Designing a minibinder against dephospho-CoA kinase

A phenylalanine flanked by arginines is the most distinctive residue of this site on dephospho-CoA kinase from Piscirickettsiaceae, offering a binder a nonpolar surface amid positive charges. All structures and binding outcomes described here come from computation, not experiment.

Target sequence: MPTVIALTGGLASGKSTVARYLKEKGYPVFSADEAAREVVAPGEPAWAALRESFGADYFHADGSLDRARLRERVFRDPQARARLEAMTHPAIRTWLQTRIDATDAPVVFVEIPLLVESGRPPFVDQVWVIDCPKALQRARAQARGLDTETIDAILAAQTTRDARKAVADAIISTDSDWKATRQQVDNLLKNLQQTAAP

Starting minibinder: DDDDDDERTRRLLRLMRLFHFFFPDSPAVRELPEAGLSVYFPGYSRRTVRAQARAYVAALARSDDPEIQRVRREIRELLRR

Modelled complex:
């Protein structure tokens, strides 16, 4: 079984940049957003369940889900909403667990943005916190095009830097340049390889 | 009362989950971490769900898509209750 490391961090902390770097180095990195896209591909169990429940009229000729047509039905019909959620939500969790269990790598990473707010999952062995000062969070979010109201609302929905640090097994600071961040990641990876290899 | 609050919380969570299912390419999706709300941690607190829902309302305010605005309005209505 691989060591499961959760990546967490606040708005615009650099979590996705670190996650991308880990993928580039060849580590498996999974997320629920990725799973949500993949669980409805033709041939997947959730795809088959959707086809059985909603019928062929909600699928294109190539087998792909007619997302626009299903969306129209689902937003008009609360029972259809409940059925769709019941089929897709458990499939996402199963997809993630299956991918983790099937990996040959000694380490896997999982992005869990609200880890502290929701509690550490039992399957997580280590928590790596991607951290930066709130002023940088705001500046980076603004550069992405978010307005002040949106930034305030997202930050208010998230826990504090201190609360994240309190549960962290490792802290990766992104308040300097990428080279400094990368060095921190490389050092942590080196320590994992030495500890996990025996 | 608790039963009504639990039902409103479930409806908010469902809308946020469905939003990510139907609008995965929306710029707002990249900044709203509902994946952590829905996949790993069933039974999110009412406070966490409502805080995320408020972030959705803010993030979706500028969308030109009338279907997204319909979803946004429903979230706002549930938050008022």
């Amino acid at each position: 079984m691989p060591t499961v490391i959760a990546l967490t961090g606040g708005l615009a902390s650099g979590k996705s940049t670190v996650a991308r770097y880990l993928k580039e180095k060849g580590y498996p990195v999974f997320s629920a957003d990725e799973a949500a896209r993949e669980v409805v591909a033709p041939g997947e169990p959730a795809w088959a369940a959707l086809r059985e429940s909603f019928g062929a009229d909600y699928f294109h000729a190539d087998g792909s889900l007619d997302r626009a047509r299903l969306r129209e039905r689902v937003f008009r019909d609360p029972q259809a909403r409940a059925r769709l959620e019941a089929m897709t939500h458990p499939a996402i969790r199963t997809w993630l667990q299956t991918r983790i269990d099937a990996t040959d790598a000694p380490v896997v990473f999982v992005e869990i943005p609200l880890l502290v707010e929701s509690g550490r999952p039992p399957f997580v062995d280590q928590v790596w916190v991607i951290d930066c000062p709130k002023a940088l969070q705001r500046a980076r979010a603004q550069a992405r095009g978010l307005d002040t109201e949106t930034i305030d609302a997202i930050l208010a929905a998230q826990t504090t830097r201190d609360a994240r640090k309190a549960v962290a097994d490792a802290i990766i600071s992104t308040d300097s340049d990428w080279k400094a961040t990368r060095q921190q990641v490389d050092n942590l990876l080196k320590n994992l390889q030495q500890t996990a290899a025996p | 009362d608790d039963d009504d609050d639990d039902e409103r919380t479930r409806r908010l969570l469902r809308l946020m989950r469905l939003f990510h299912f139907f609008f995965p390419d929306s710029p707002a999706v990249r900044e709203l971490p509902e994946a952590g709300l829905s996949v790993y941690f069933p039974g999110y607190s009412r406070r966490t769900v409502r805080a995320q829902a408020r972030a959705y309302v803010a993030a979706l305010a500028r969308s030109d898509d009338p279907e997204i605005q319909r979803v946004r309005r429903e979230i706002r209505e549930l938050l008022r209750r």

That phenylalanine is the target's Phe75, and its neighbours are Arg71 and Arg81. Helices 1 and 4 of the 81-residue binder meet this patch. Helix 2 and the loop after it reach the target's Ile112 to Leu114 loop, while helix 3 lies along target residues Glu149 to Ala157. Each trial edits the baseline, meaning the best design so far.

1. Ala55Phe in helix 3 and Glu67Arg in helix 4 bring a large predicted loss. Phe55 keeps alanine's contact with target Ile154 but loses Ala153, and Arg67 turns a salt bridge with target Arg71 into a pairing of like charges. The binder shifts, and either bulk or repulsion could be responsible.

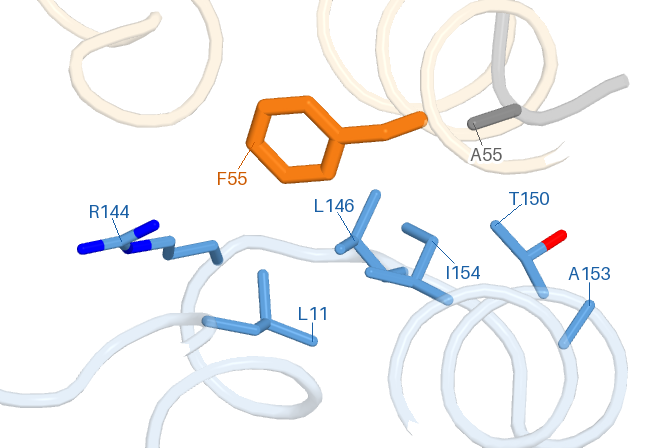
Ala55Phe near target Ala153 and Ile154, with the old side chain gray, the new one orange and target residues blue. In every panel, a dashed line is a polar contact in that particular model; only those that persist from model to model count as bonds in the text.

2. Pro33Leu in helix 2 is predicted to boost binding. Proline rests against target Pro113 and Leu114, whereas leucine meets target Asp33. The binder repositions, and its Ala35 gains a backbone hydrogen bond to target Gln158. Removing proline's rigid ring may let this segment settle better. The edit enters the baseline.

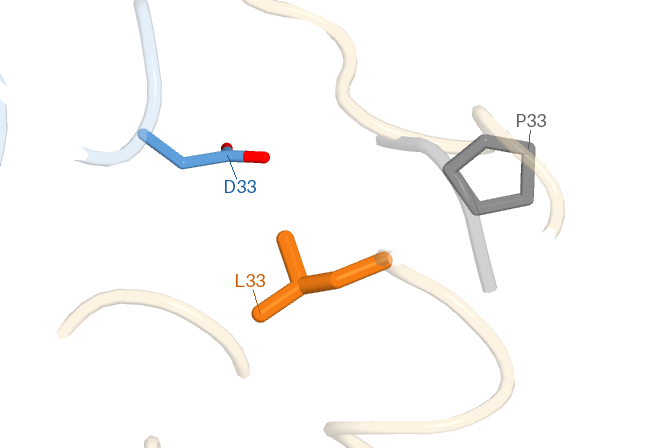
Pro33Leu beside target Asp33, with the old binder superimposed on the new pose.

3. Leu33Asn and Glu67Leu are predicted to diminish binding. Asn33 replaces packing against target Asp33 with a hydrogen bond, while Leu67 still touches target Arg71 and Phe75 but cannot form the salt bridge. The new bond may not repay the lost charge pair, though neither edit is tested alone.

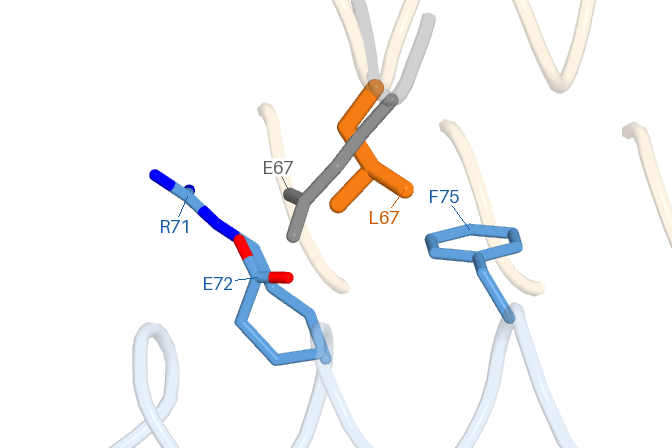
Glu67Leu beside target Arg71, Glu72 and Phe75.

4. Arg17Ala in helix 1 and Gly36Ala in the loop after helix 2 are predicted to destabilize the complex severely. In the baseline, Arg17 pairs with target Glu85 and lies against His89, while Gly36 only grazes target Pro113 and Leu114. The variant cannot be placed reliably, so lost contacts and reduced loop flexibility are only possible explanations.

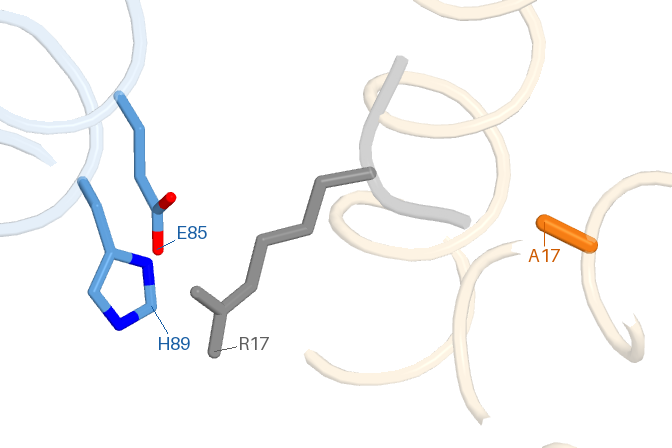
Arg17Ala near target Glu85 and His89, with the variant superimposed on the earlier pose.

5. Phe41Tyr, in the same loop, gives a predicted loss. Tyrosine hydrogen-bonds to the backbone of target Ala32 and Glu111 but gives up phenylalanine's contacts with Arg93 and Leu96. Accommodating a hydroxyl on this large ring may cost more than the bonds return.

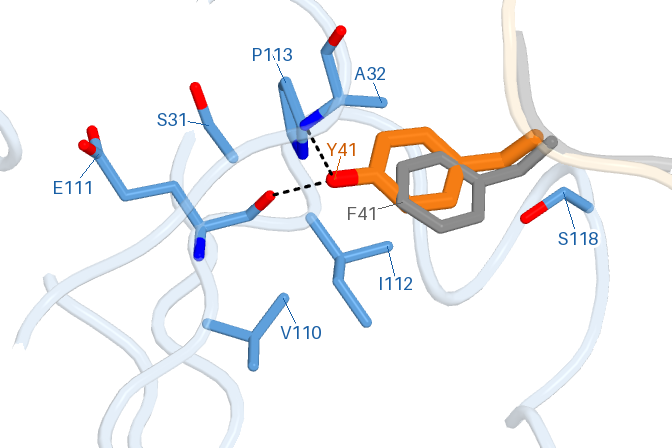
Phe41Tyr among target Ala32, Glu111 and Ile112.

6. Leu15Glu in helix 1 and Ala58Met in helix 3 are predicted to destabilize the complex. Glu15 forms a salt bridge with target Arg81, which leucine hardly reaches. Met58 spreads over target Leu146, Asp147 and Thr150 but loses alanine's backbone hydrogen bond to Thr150. The binder's Ala35 also loses its bond to target Gln158, so a disturbed fit may outweigh the added charge pairing.

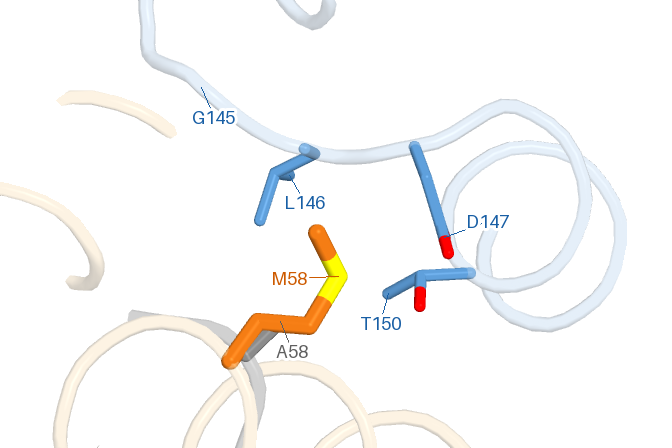
Ala58Met near target Leu146, Asp147 and Thr150, with the old binder superimposed on the new pose.

7. Leu18Lys in helix 1 and Phe41Glu are predicted to diminish binding sharply. Leu18 nestles against target Val74, Phe75 and Arg81, whereas lysine keeps only the Phe75 packing and brings positive charge close to Arg81. Glu41 retains only target Ile112. Both edits put charge where nonpolar side chains sat, and either could be costly.

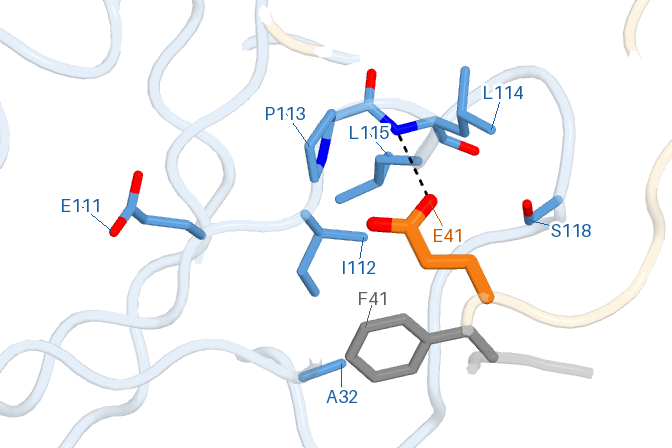
Phe41Glu near target Ala32, Ile112 and Pro113.

8. Leu18Phe and the loop edit Tyr44Phe yield a predicted gain. Phe18 lies against target Arg81, without leucine's contacts to Val74 and Phe75. Phe44 touches target Leu114, Glu117 and Ser118 just as tyrosine does. These contacts do not readily explain the gain or show which edit supplies it. Both are carried forward.

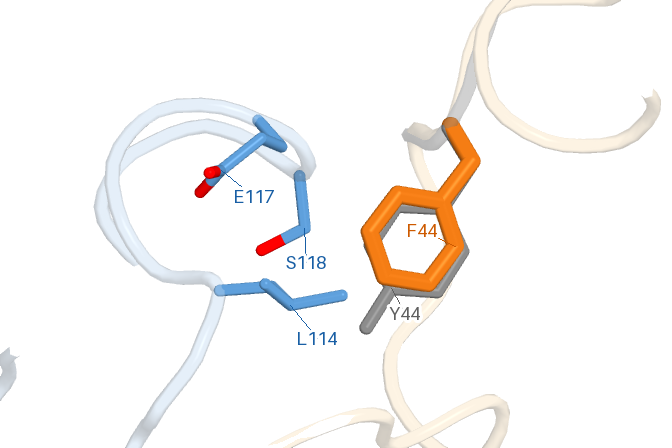
Tyr44Phe beside target Leu114, Glu117 and Ser118.

9. Glu31Tyr in helix 2 and Ser38Trp in the following loop produce a predicted loss. Tyr31 lies against target Leu11, Arg144 and Leu146 but forfeits glutamate's salt bridge with Arg144. Trp38 reaches target Ala32 and Ile92, whereas serine only brushes Leu114. The extra packing may be too little to replace the charge pair.

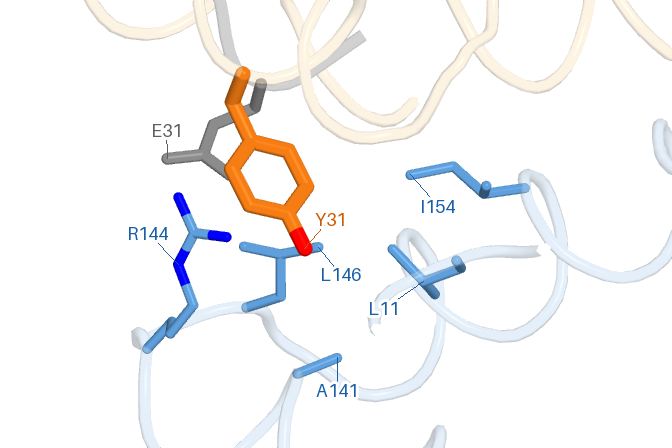
Glu31Tyr among target Leu11, Arg144 and Leu146.

10. Phe23Tyr, in the loop after helix 1, leaves predicted binding about the same. Either ring rests on target Arg71, and the hydroxyl finds no evident partner. The baseline keeps Phe23.

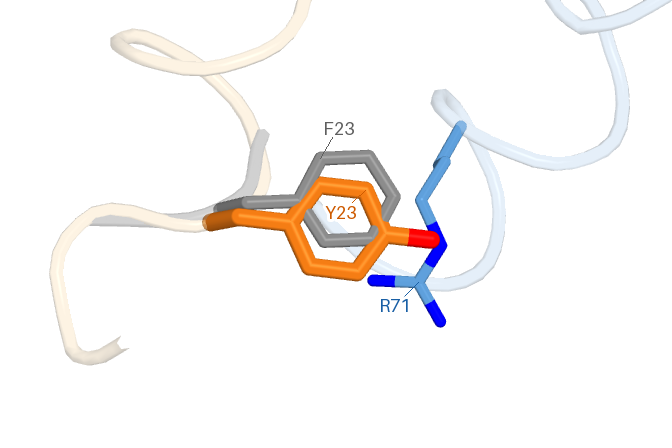
Phe23Tyr beside target Arg71.

11. Arg17Ala and the loop edit Tyr40Val are predicted to diminish binding. Ala17 loses the salt bridge to target Glu85 and the hydrogen bond to His89. Val40 keeps target Ile92 but trades Ala32 and His89 for Arg93 and Leu96. Both smaller side chains withdraw from His89, which may contribute to the loss.

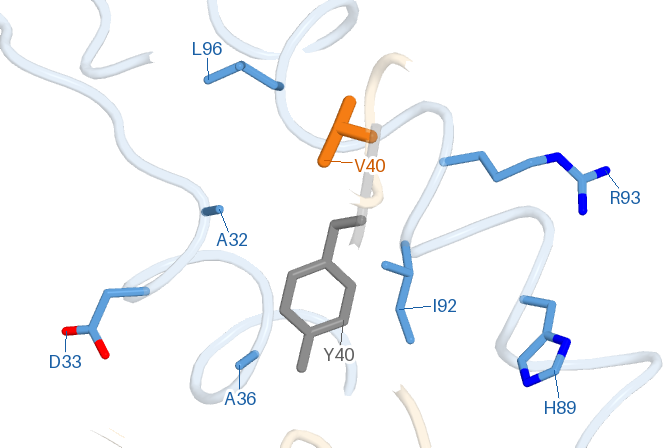
Tyr40Val near target His89, Ile92, Arg93 and Leu96.

12. Arg17Tyr is predicted to be roughly neutral. Tyrosine lacks arginine's salt bridge, yet still covers target Glu85 and His89 and hydrogen-bonds to Thr88 instead of His89. This suggests that a large polar side chain can stand in for the charge. Arg17 stays.

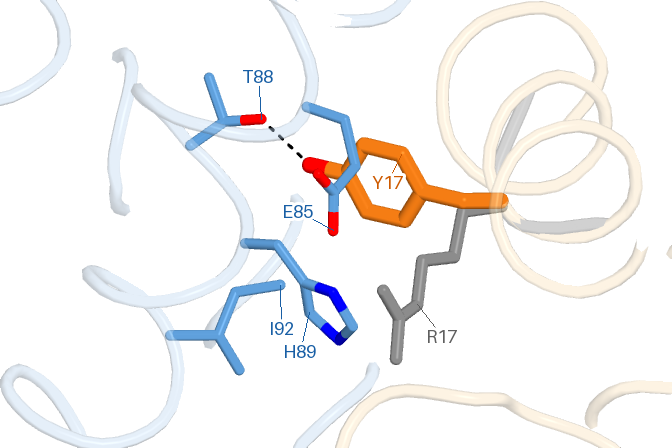
Arg17Tyr beside target Glu85, Thr88 and His89.

13. Arg62Asn, in the loop after helix 3, makes little difference to predicted binding. The salt bridge with target Asp147 dwindles to a glancing contact, suggesting that this pair contributes little, as is common where water competes for the charges. The baseline retains Arg62.

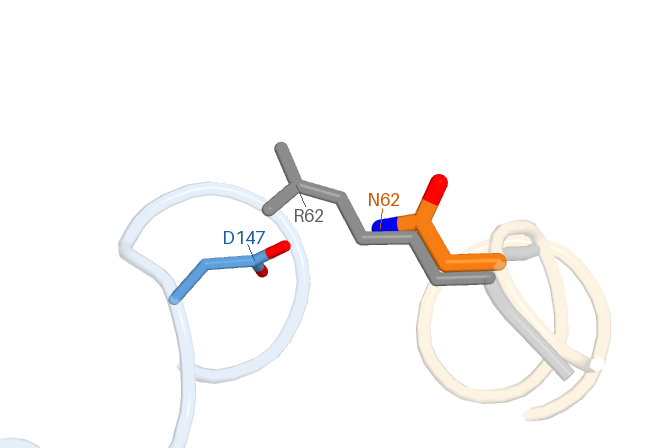
Arg62Asn beside target Asp147.

14. Phe41Asn is predicted to stabilize the complex. Phenylalanine's packing against target Ala32, Leu96, Ile112 and Phe123 gives way to hydrogen bonds with Ser118 and the backbone of Pro113. The binder's Gly36 also gains a backbone bond to target Gln158. A short, neutral amide may seat this loop in a way that bulky tyrosine and charged glutamate do not. Asn41 joins the baseline.

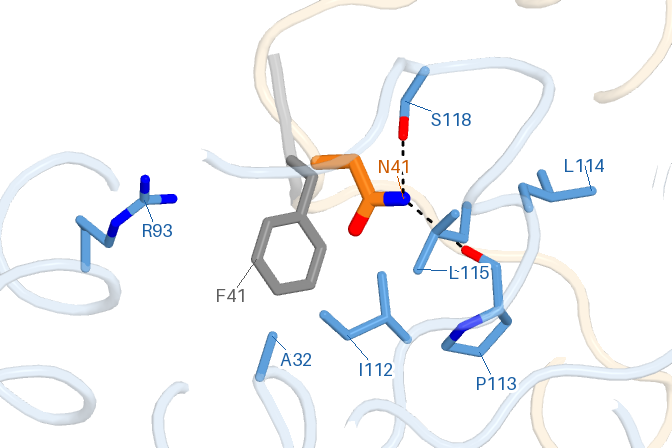
Phe41Asn among target Ile112, Pro113 and Ser118.

15. Thr48Met in helix 3 causes a large predicted loss. Threonine scarcely meets target Glu117 and Ala157, whereas methionine presses against Ala157 and Gln158. The binder moves, and its Arg17 loses hold of target Glu85 and His89. The longer side chain may act as a wedge, disrupting contacts elsewhere.

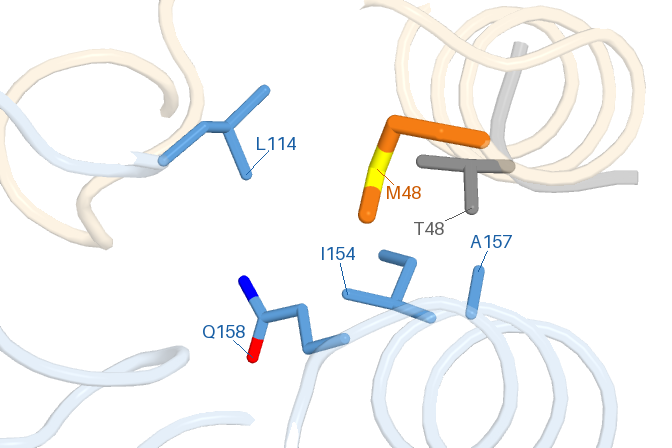
Thr48Met near target Ala157 and Gln158, with the old binder superimposed on the new pose.

The best design comes from trial 14. It carries Leu18Phe, Pro33Leu, Phe41Asn and Tyr44Phe, which together give a large predicted gain over the start and a confidently modelled interface.

Final sequence: DDDDDDERTRRLLRLMRFFHFFFPDSPAVRELLEAGLSVYNPGFSRRTVRAQARAYVAALARSDDPEIQRVRREIRELLRR

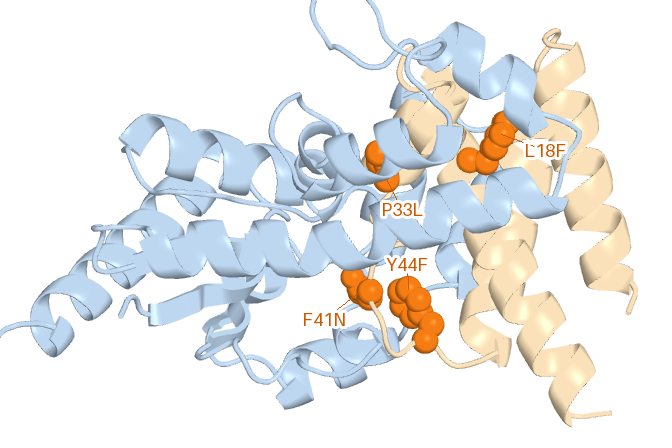
The final complex, with the target pale blue, the binder pale orange and side chains that differ from the start as orange spheres.

The predictions favor a binder that covers the region around target Arg71, Phe75 and Arg81 with aromatic side chains. Binder Phe18, Phe21, Phe22 and Phe23 do this, although positions 21 and 22 are untested and 23 also accepts tyrosine. Acidic binder residues at 31 and 67 complement target Arg144 and Arg71, with support only from paired edits. Binder position 17 suits a large polar side chain, arginine or tyrosine, across target Glu85 and His89, while the charge at binder position 62 appears dispensable.

In the binder's helix 2 and following loop, the predictions favor leucine over proline at 33 and a small, neutral hydrogen-bonding residue at 41. Paired edits also support aromatic rings at 40 and 44. The predictions disfavor bulk on the contact face of helix 3, most clearly at 48 and possibly at 55 and 58, and they suggest avoiding positive charge at binder positions 18 and 67, beside the target's arginines.